# Substitutions in a nanobody against ribonuclease VapC3

The target is ribonuclease VapC3: MNCVVDASVAAKWFFEEEHTDEALLLLDIGNELHTPDLLLIEFDSILCKRIRREEISEEEGEVIRDAIRSVPVQSHPSGDLLDAAFYLANRTRRSIYDCIYLALAMLLDGRMVTADRRFYDGVQGGLAEKCLLWVGDLV

The starting nanobody, numbered sequentially along its chain: QLQLVESGGGLVQAGGSMRLSCAASGTISYYSMGWHRQAPGKQRELVAKIVFGATYYDDSVKGRFTISRDNTKNTVYLQMNSLKVEDTAVYYCAAQKNFTNEPAYWGQGTQVTVSS

Computed backbone of the complex, before any changes:
Amino acid sequence: MNCVVDASVAAKWFFEEEHTDEALLLLDIGNELHTPDLLLIEFDSILCKRIRREEISEEEGEVIRDAIRSVPVQSHPSGDLLDAAFYLANRTRRSIYDCIYLALAMLLDGRMVTADRRFYDGVQGGLAEKCLLWVGDLV
Amino acid sequence: QLQLVESGGGLVQAGGSMRLSCAASGTISYYSMGWHRQAPGKQRELVAKIVFGATYYDDSVKGRFTISRDNTKNTVYLQMNSLKVEDTAVYYCAAQKNFTNEPAYWGQGTQVTVSS
Repeated sequence: MNCVVDASVAAKWFFEEEHTDEALLLLDIGNELHTPDLLLIEFDSILCKRIRREEISEEEGEVIRDAIRSVPVQSHPSGDLLDAAFYLANRTRRSIYDCIYLALAMLLDGRMVTADRRFYDGVQGGLAEKCLLWVGDLV
Repeated sequence: QLQLVESGGGLVQAGGSMRLSCAASGTISYYSMGWHRQAPGKQRELVAKIVFGATYYDDSVKGRFTISRDNTKNTVYLQMNSLKVEDTAVYYCAAQKNFTNEPAYWGQGTQVTVSS
């Protein structure tokens, strides 16, 4: 199955957080993993925040930064997704950033996996509901 | 349940080289794999860690040791060059779920003895 992952899920691969065990299943299951290239910007933001909080060193941050780039995840240009994302943002009332991930999931006829409960709950009952999986429901 | 089996240890002269292997019983693709060592009378210490394709080394071994893995064989390696008597220890392979977790699985260890 084509799975679109976001930065919240990817962070769980490297840091102990709620639902880390479920997020790791994506790497062990024979899924095709995809992400918009926006993920790398968001992931760097997460790393910079953890370094500022002294939760990891700058050297450790650079190791993790290299590691995410070696995960077998197919990256897609975010610019190619903007027309669909704009339409979705105005229909779902979610940010354009979230809707870039949703647009990719729709393009691939796949599922976006998220660890953002507010985002997940806000999409239920709408046109993107079938494109979204809660990370906690992975088995 | 991931099982880890080390091999390749033994006796080597100072300045020499040795390669350790760690065979895993299953897919290691999502584990952070590491080598730890325990010298007599000391606590076990991290030597090297590999997270996907990225590596981390203790300062005492930087430039001398190289960790690598072969995903097709589910095997992790530690190439040890310019060995010193101080490198004498039991070396353990370890697996952990992410970069910051404690190791969840350990091998039984392999003895490395460096003679002067």

All structures and binding effects described here come from computational prediction, not from laboratory measurement.

## N101->S

In terms of predicted binding, N101->S is an improvement over the starting design. In the binder's CDR3, N101 rests against target E16, whereas serine hardly reaches it. Its neighbor T100, however, gains hydrogen bonds to the target backbone at F14 and E16. The smaller side chain may let CDR3 settle closer to this target loop. S101 is carried forward.

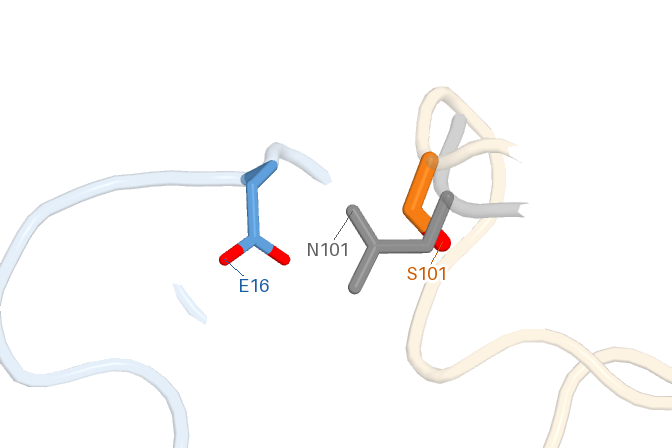
N101->S beside target E16, with the old side chain in gray, the new one in orange and the target in blue. These views use one predicted model apiece and draw its polar contacts as dashes; some don't hold up in repeat predictions, and the text doesn't count them.

## A54->Y

When A54->Y is introduced, the modelled complex is much weaker than with the best design so far. In CDR2, A54 fits against V63, D66 and A67 on a target helix. With tyrosine, the binder cannot be placed reliably, probably because a ring does not fit where a methyl group sits. A54 stays.

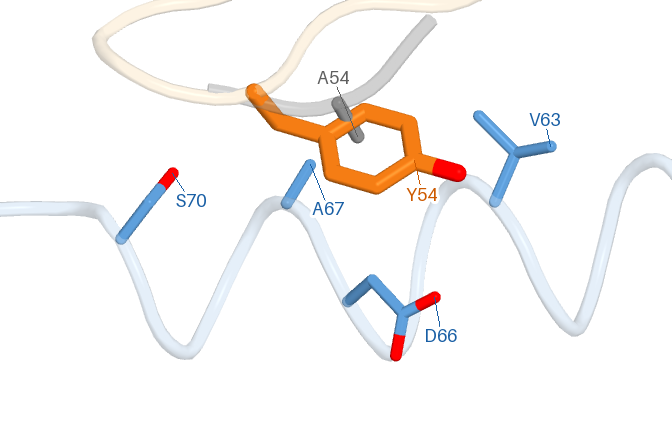
A54->Y with target V63, D66, A67 and S70.

## F52->L

With F52->L, predicted affinity worsens. The CDR2 phenylalanine spans a hydrophobic patch formed by target F14, L27 and V71. Leucine keeps only F14 from that patch, and a hydrogen bond from its backbone to target S70 apparently does not repay the lost packing. F52 is retained.

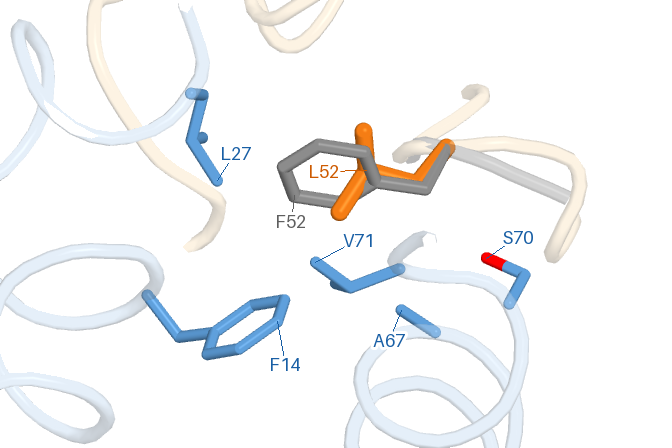
F52->L with target F14, L27, A67, S70 and V71.

## Y30->W, K97->V and S101->K

For computed binding, combining Y30->W, K97->V and S101->K is a large step backward from the best design so far. Beforehand, Y30 in CDR1 touches target L27 and hydrogen-bonds to its backbone, while in CDR3, K97 forms a salt bridge with target D21 and S101 grazes target E16.

The variant has no dependable bound structure. Valine cannot form the salt bridge, which is one plausible cost, but the three effects cannot be separated. None is kept.

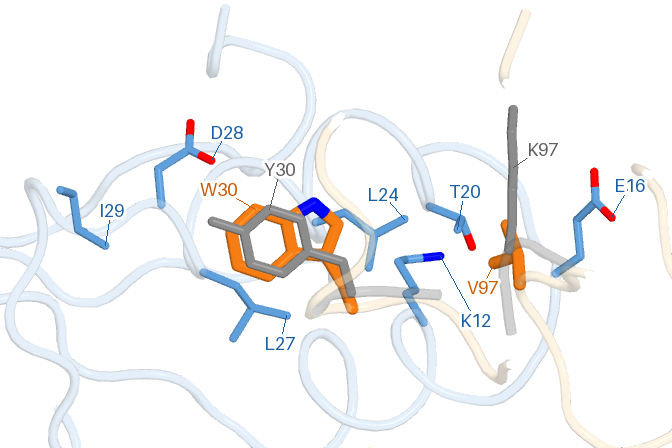
Y30->W and K97->V with target K12, E16, T20, L24, L27, D28 and I29.

## S101->D

When S101->D is made, the complex is predicted to be far weaker. Serine only brushes target E16, and with aspartate the binding arrangement becomes uncertain. Repulsion between two nearby carboxylates is a reasonable explanation. S101 remains.

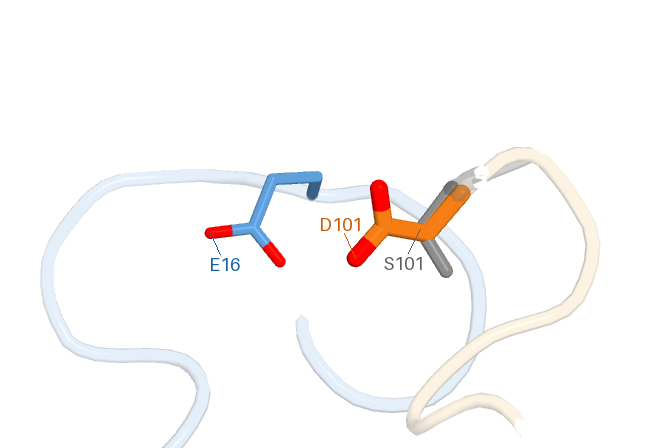
S101->D beside target E16.

## N98->T

With N98->T, expected affinity improves. The CDR3 asparagine lies against target F14 and F15 and hydrogen-bonds to E16 and the F15 backbone. Threonine extends the packing to target W13 and bonds to the backbone at F14 and E16.

Nearby, binder K97 gains a salt bridge with target E16 and contact with target T20. Binder S101 also gains a hydrogen bond to that glutamate, while binder T100 loses its bond to the glutamate's backbone. Compact, beta-branched threonine may shape CDR3 to suit this surface. T98 is carried forward.

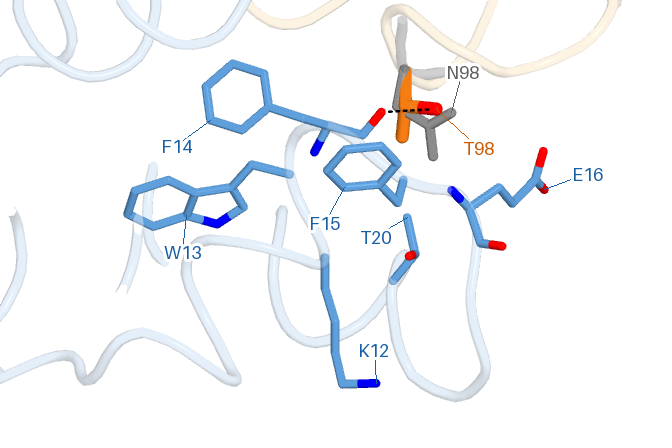
N98->T with target K12, W13, F14, F15, E16 and T20.

## A54->M

In terms of modelled binding, A54->M is a major setback relative to the best design so far. Alanine's fit against target V63, D66 and A67 gives way to an unreliable placement. Methionine is flexible and nonpolar yet fares as tyrosine does, which points to size as the problem. A54 stays.

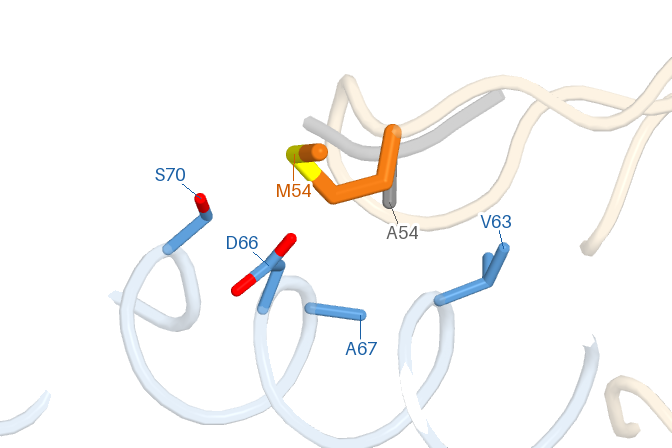
A54->M with target V63, D66, A67 and S70.

## T55->A

When T55->A is introduced, the predicted complex is tighter. Both residues at this CDR2 position make only glancing contact with target V63, so direct contacts do not explain the gain. Binder F52 now also reaches target A67, suggesting a small adjustment of the loop. A55 joins T98 and S101 in the best design so far.

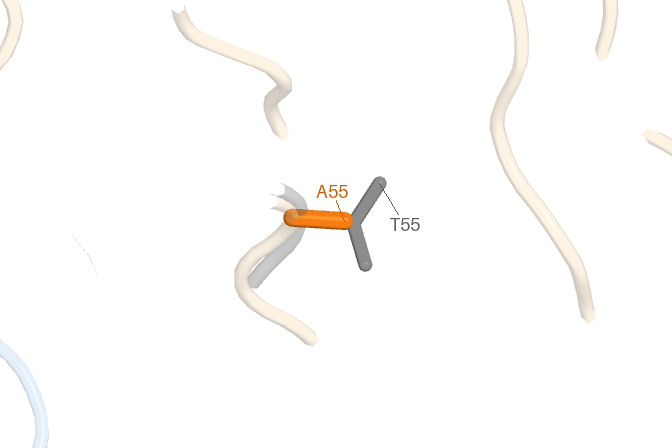
T55->A, with no target residue close enough to be drawn.

## Y30->T

With Y30->T, computed affinity is about the same. Tyrosine contacts target L27 and D28 and hydrogen-bonds to the L27 backbone, while threonine keeps just the packing against L27. The extra interactions seem to add little, perhaps because water can satisfy the same polar groups. Y30 stays in place.

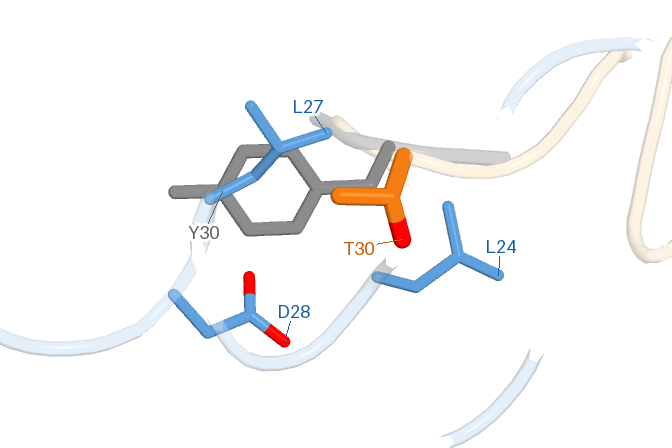
Y30->T with target L24, L27 and D28.

## F52->L alongside A55 and T98

For predicted binding, F52->L is again a step backward from the best design so far. Phenylalanine now touches target F14, L27, A67 and V71, but leucine reaches only F14 and A67. Binder G53 also loses its backbone hydrogen bond to target S70. A loss in both backgrounds suggests that this patch needs the broad ring, and F52 is kept.

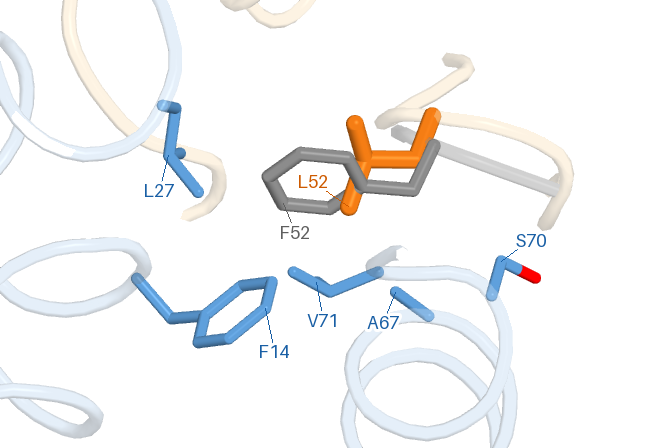
F52->L with target F14, L27, A67, S70 and V71.

## V51->W, T98->M and S101->H

When V51->W, T98->M and S101->H enter together, the modelled complex is much weaker. Beforehand, V51 in CDR2 leans on target F14, binder T98 lies along target W13 to E16, and binder S101 hydrogen-bonds to target E16. No trustworthy arrangement emerges afterward. Every replacement is larger, so crowding is plausible, though no single one can be blamed. All are dropped.

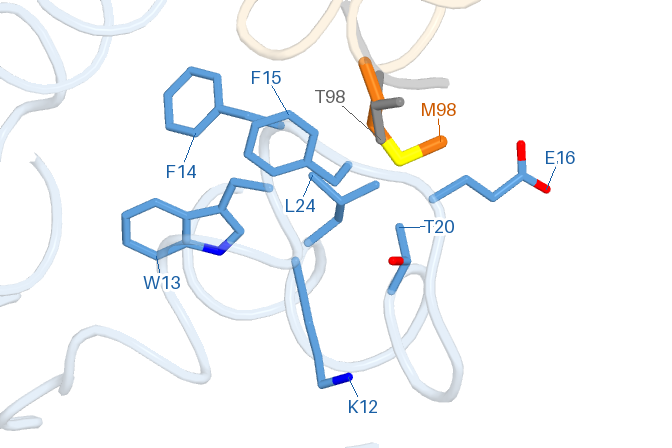
T98->M with target K12, W13, F14, F15, E16, T20 and L24.

## T98->W

With T98->W, predicted affinity falls sharply. Threonine nestles against target W13, F14, F15 and E16 and hydrogen-bonds to the F14 backbone, whereas tryptophan leaves the binder's position unresolved. The indole is probably too bulky for such a close approach. T98 remains.

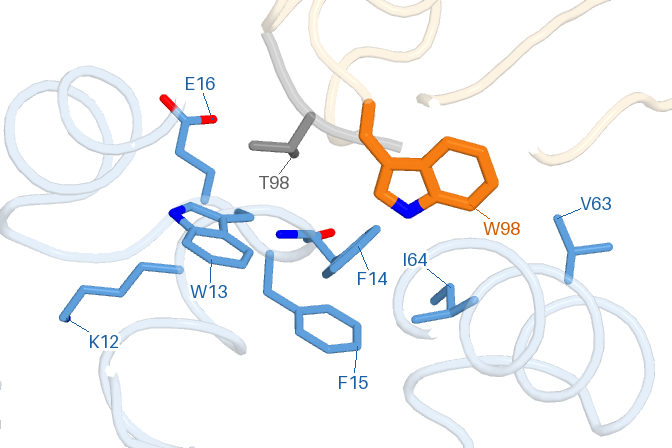
T98->W with target K12, W13, F14, F15, E16, V63 and I64.

## A54->L

In terms of expected binding, A54->L falls far behind the best design so far. Alanine sits against target V63, D66 and A67, and leucine yields no credible complex. Aromatic, flexible and branched replacements all fare alike, suggesting that the target helix leaves very little room. A54 stays.

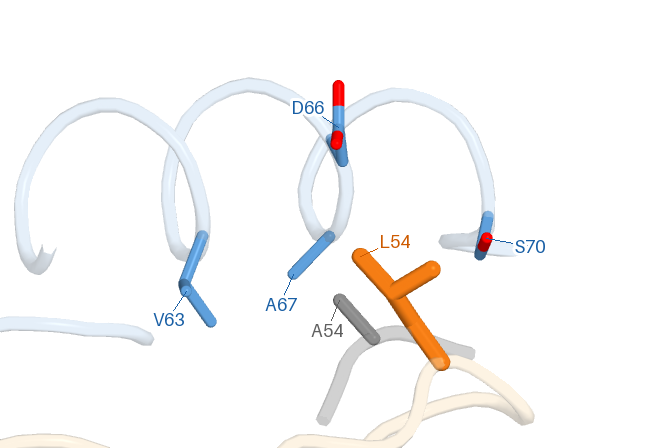
A54->L with target V63, D66, A67 and S70.

## Y30->L

When Y30->L is introduced, the computed complex is about as tight as before. Leucine preserves contact with target L27 and D28 but loses the hydrogen bond to the L27 backbone. As with threonine, that bond appears dispensable. The substitution is not adopted.

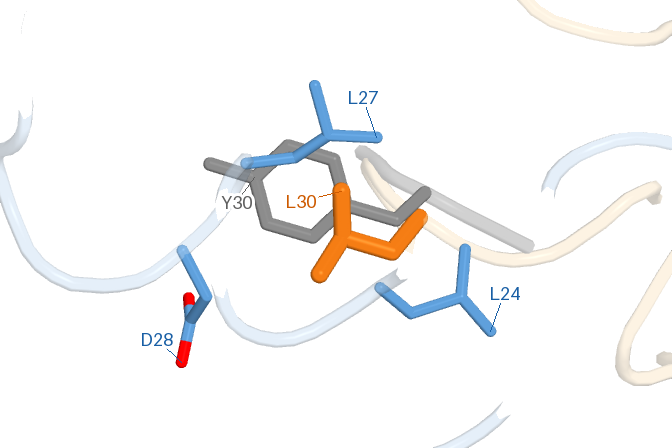
Y30->L with target L24, L27 and D28.

## A55->S

With A55->S, predicted affinity is essentially maintained. Both side chains merely skim target V63, and the added hydroxyl finds no partner on the target. A55 is retained.

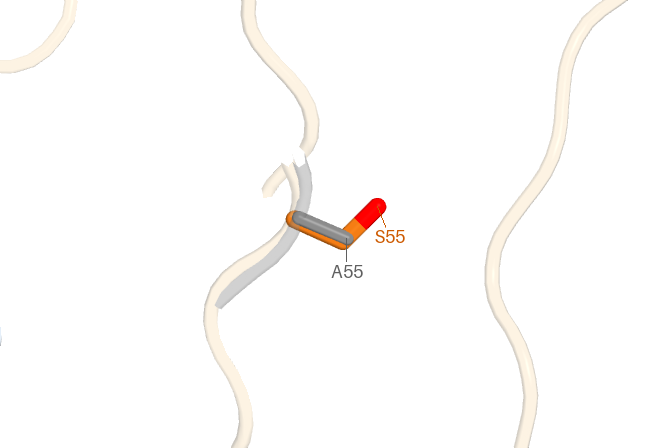
A55->S, with no target residue near enough to be drawn.

## Y30->T, F99->W and A104->K

For modelled binding, combining Y30->T, F99->W and A104->K is an improvement over the best design so far. In CDR3, F99 lies against target E60, V63 and I64. Tryptophan keeps these contacts, adds packing against target F14 and hydrogen-bonds to target E60, plausibly through the indole NH that phenylalanine lacks. Backbone hydrogen bonds seen earlier also return, from binder position 99 to target F14 and from binder T100 to target E16, while binder F52 loses contact with target A67.

Binder T30 touches only target L27, and neither residue at binder position 104 makes lasting contact with the target. The contacts make W99 a candidate explanation, but no variant isolates it, so the gain belongs to the set. All three are carried forward.

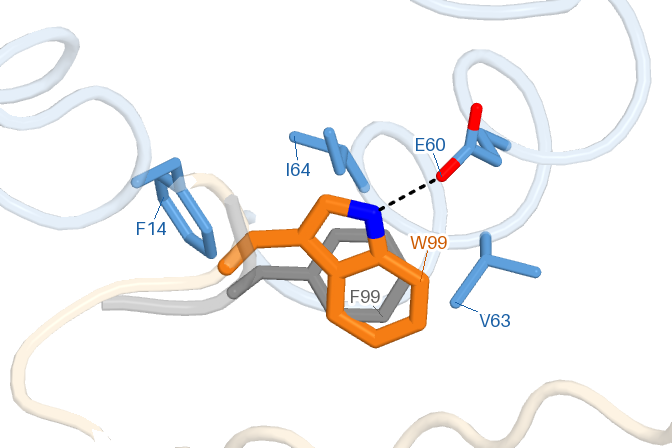
F99->W with target F14, E60, V63 and I64.

## The resulting design

The best design overall carries Y30->T, T55->A, N98->T, F99->W, N101->S and A104->K, and is predicted to bind far better than the start.

Its sequence: QLQLVESGGGLVQAGGSMRLSCAASGTISTYSMGWHRQAPGKQRELVAKIVFGAAYYDDSVKGRFTISRDNTKNTVYLQMNSLKVEDTAVYYCAAQKTWTSEPKYWGQGTQVTVSS

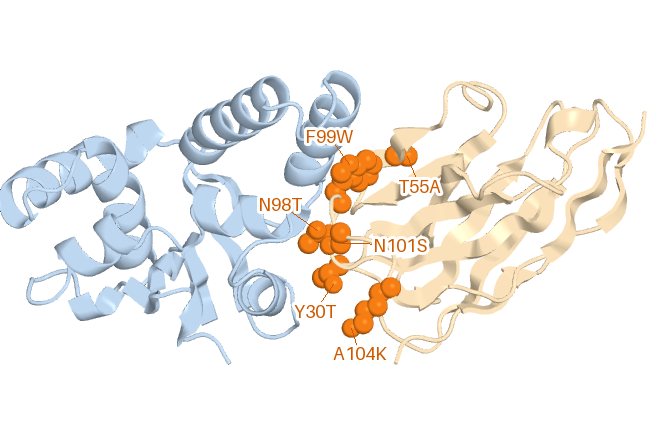
The whole final complex, with the target in pale blue, the binder in pale orange and side chains that differ from the start as orange spheres.

## What VapC3 wants from a binder

The predictions favor an interface carried by CDR2 and CDR3. In CDR2, they prefer aromatic F52 across target F14, L27 and V71, tiny A54 against the target helix, and alanine or serine at 55.

In CDR3, they favor compact, polar T98 and S101, with the loop hydrogen-bonding to the target backbone at F14 and E16. The best design also pairs binder K97 with target E16 and D21, and lays binder W99 across target F14, E60, V63 and I64, although neither position is varied alone. Binder position 30 is more tolerant, accepting tyrosine, threonine or leucine.

The predictions argue against enlarging binder position 54, placing tryptophan at 98, trading the ring at 52 for leucine, or putting a negative charge at 101 beside target E16.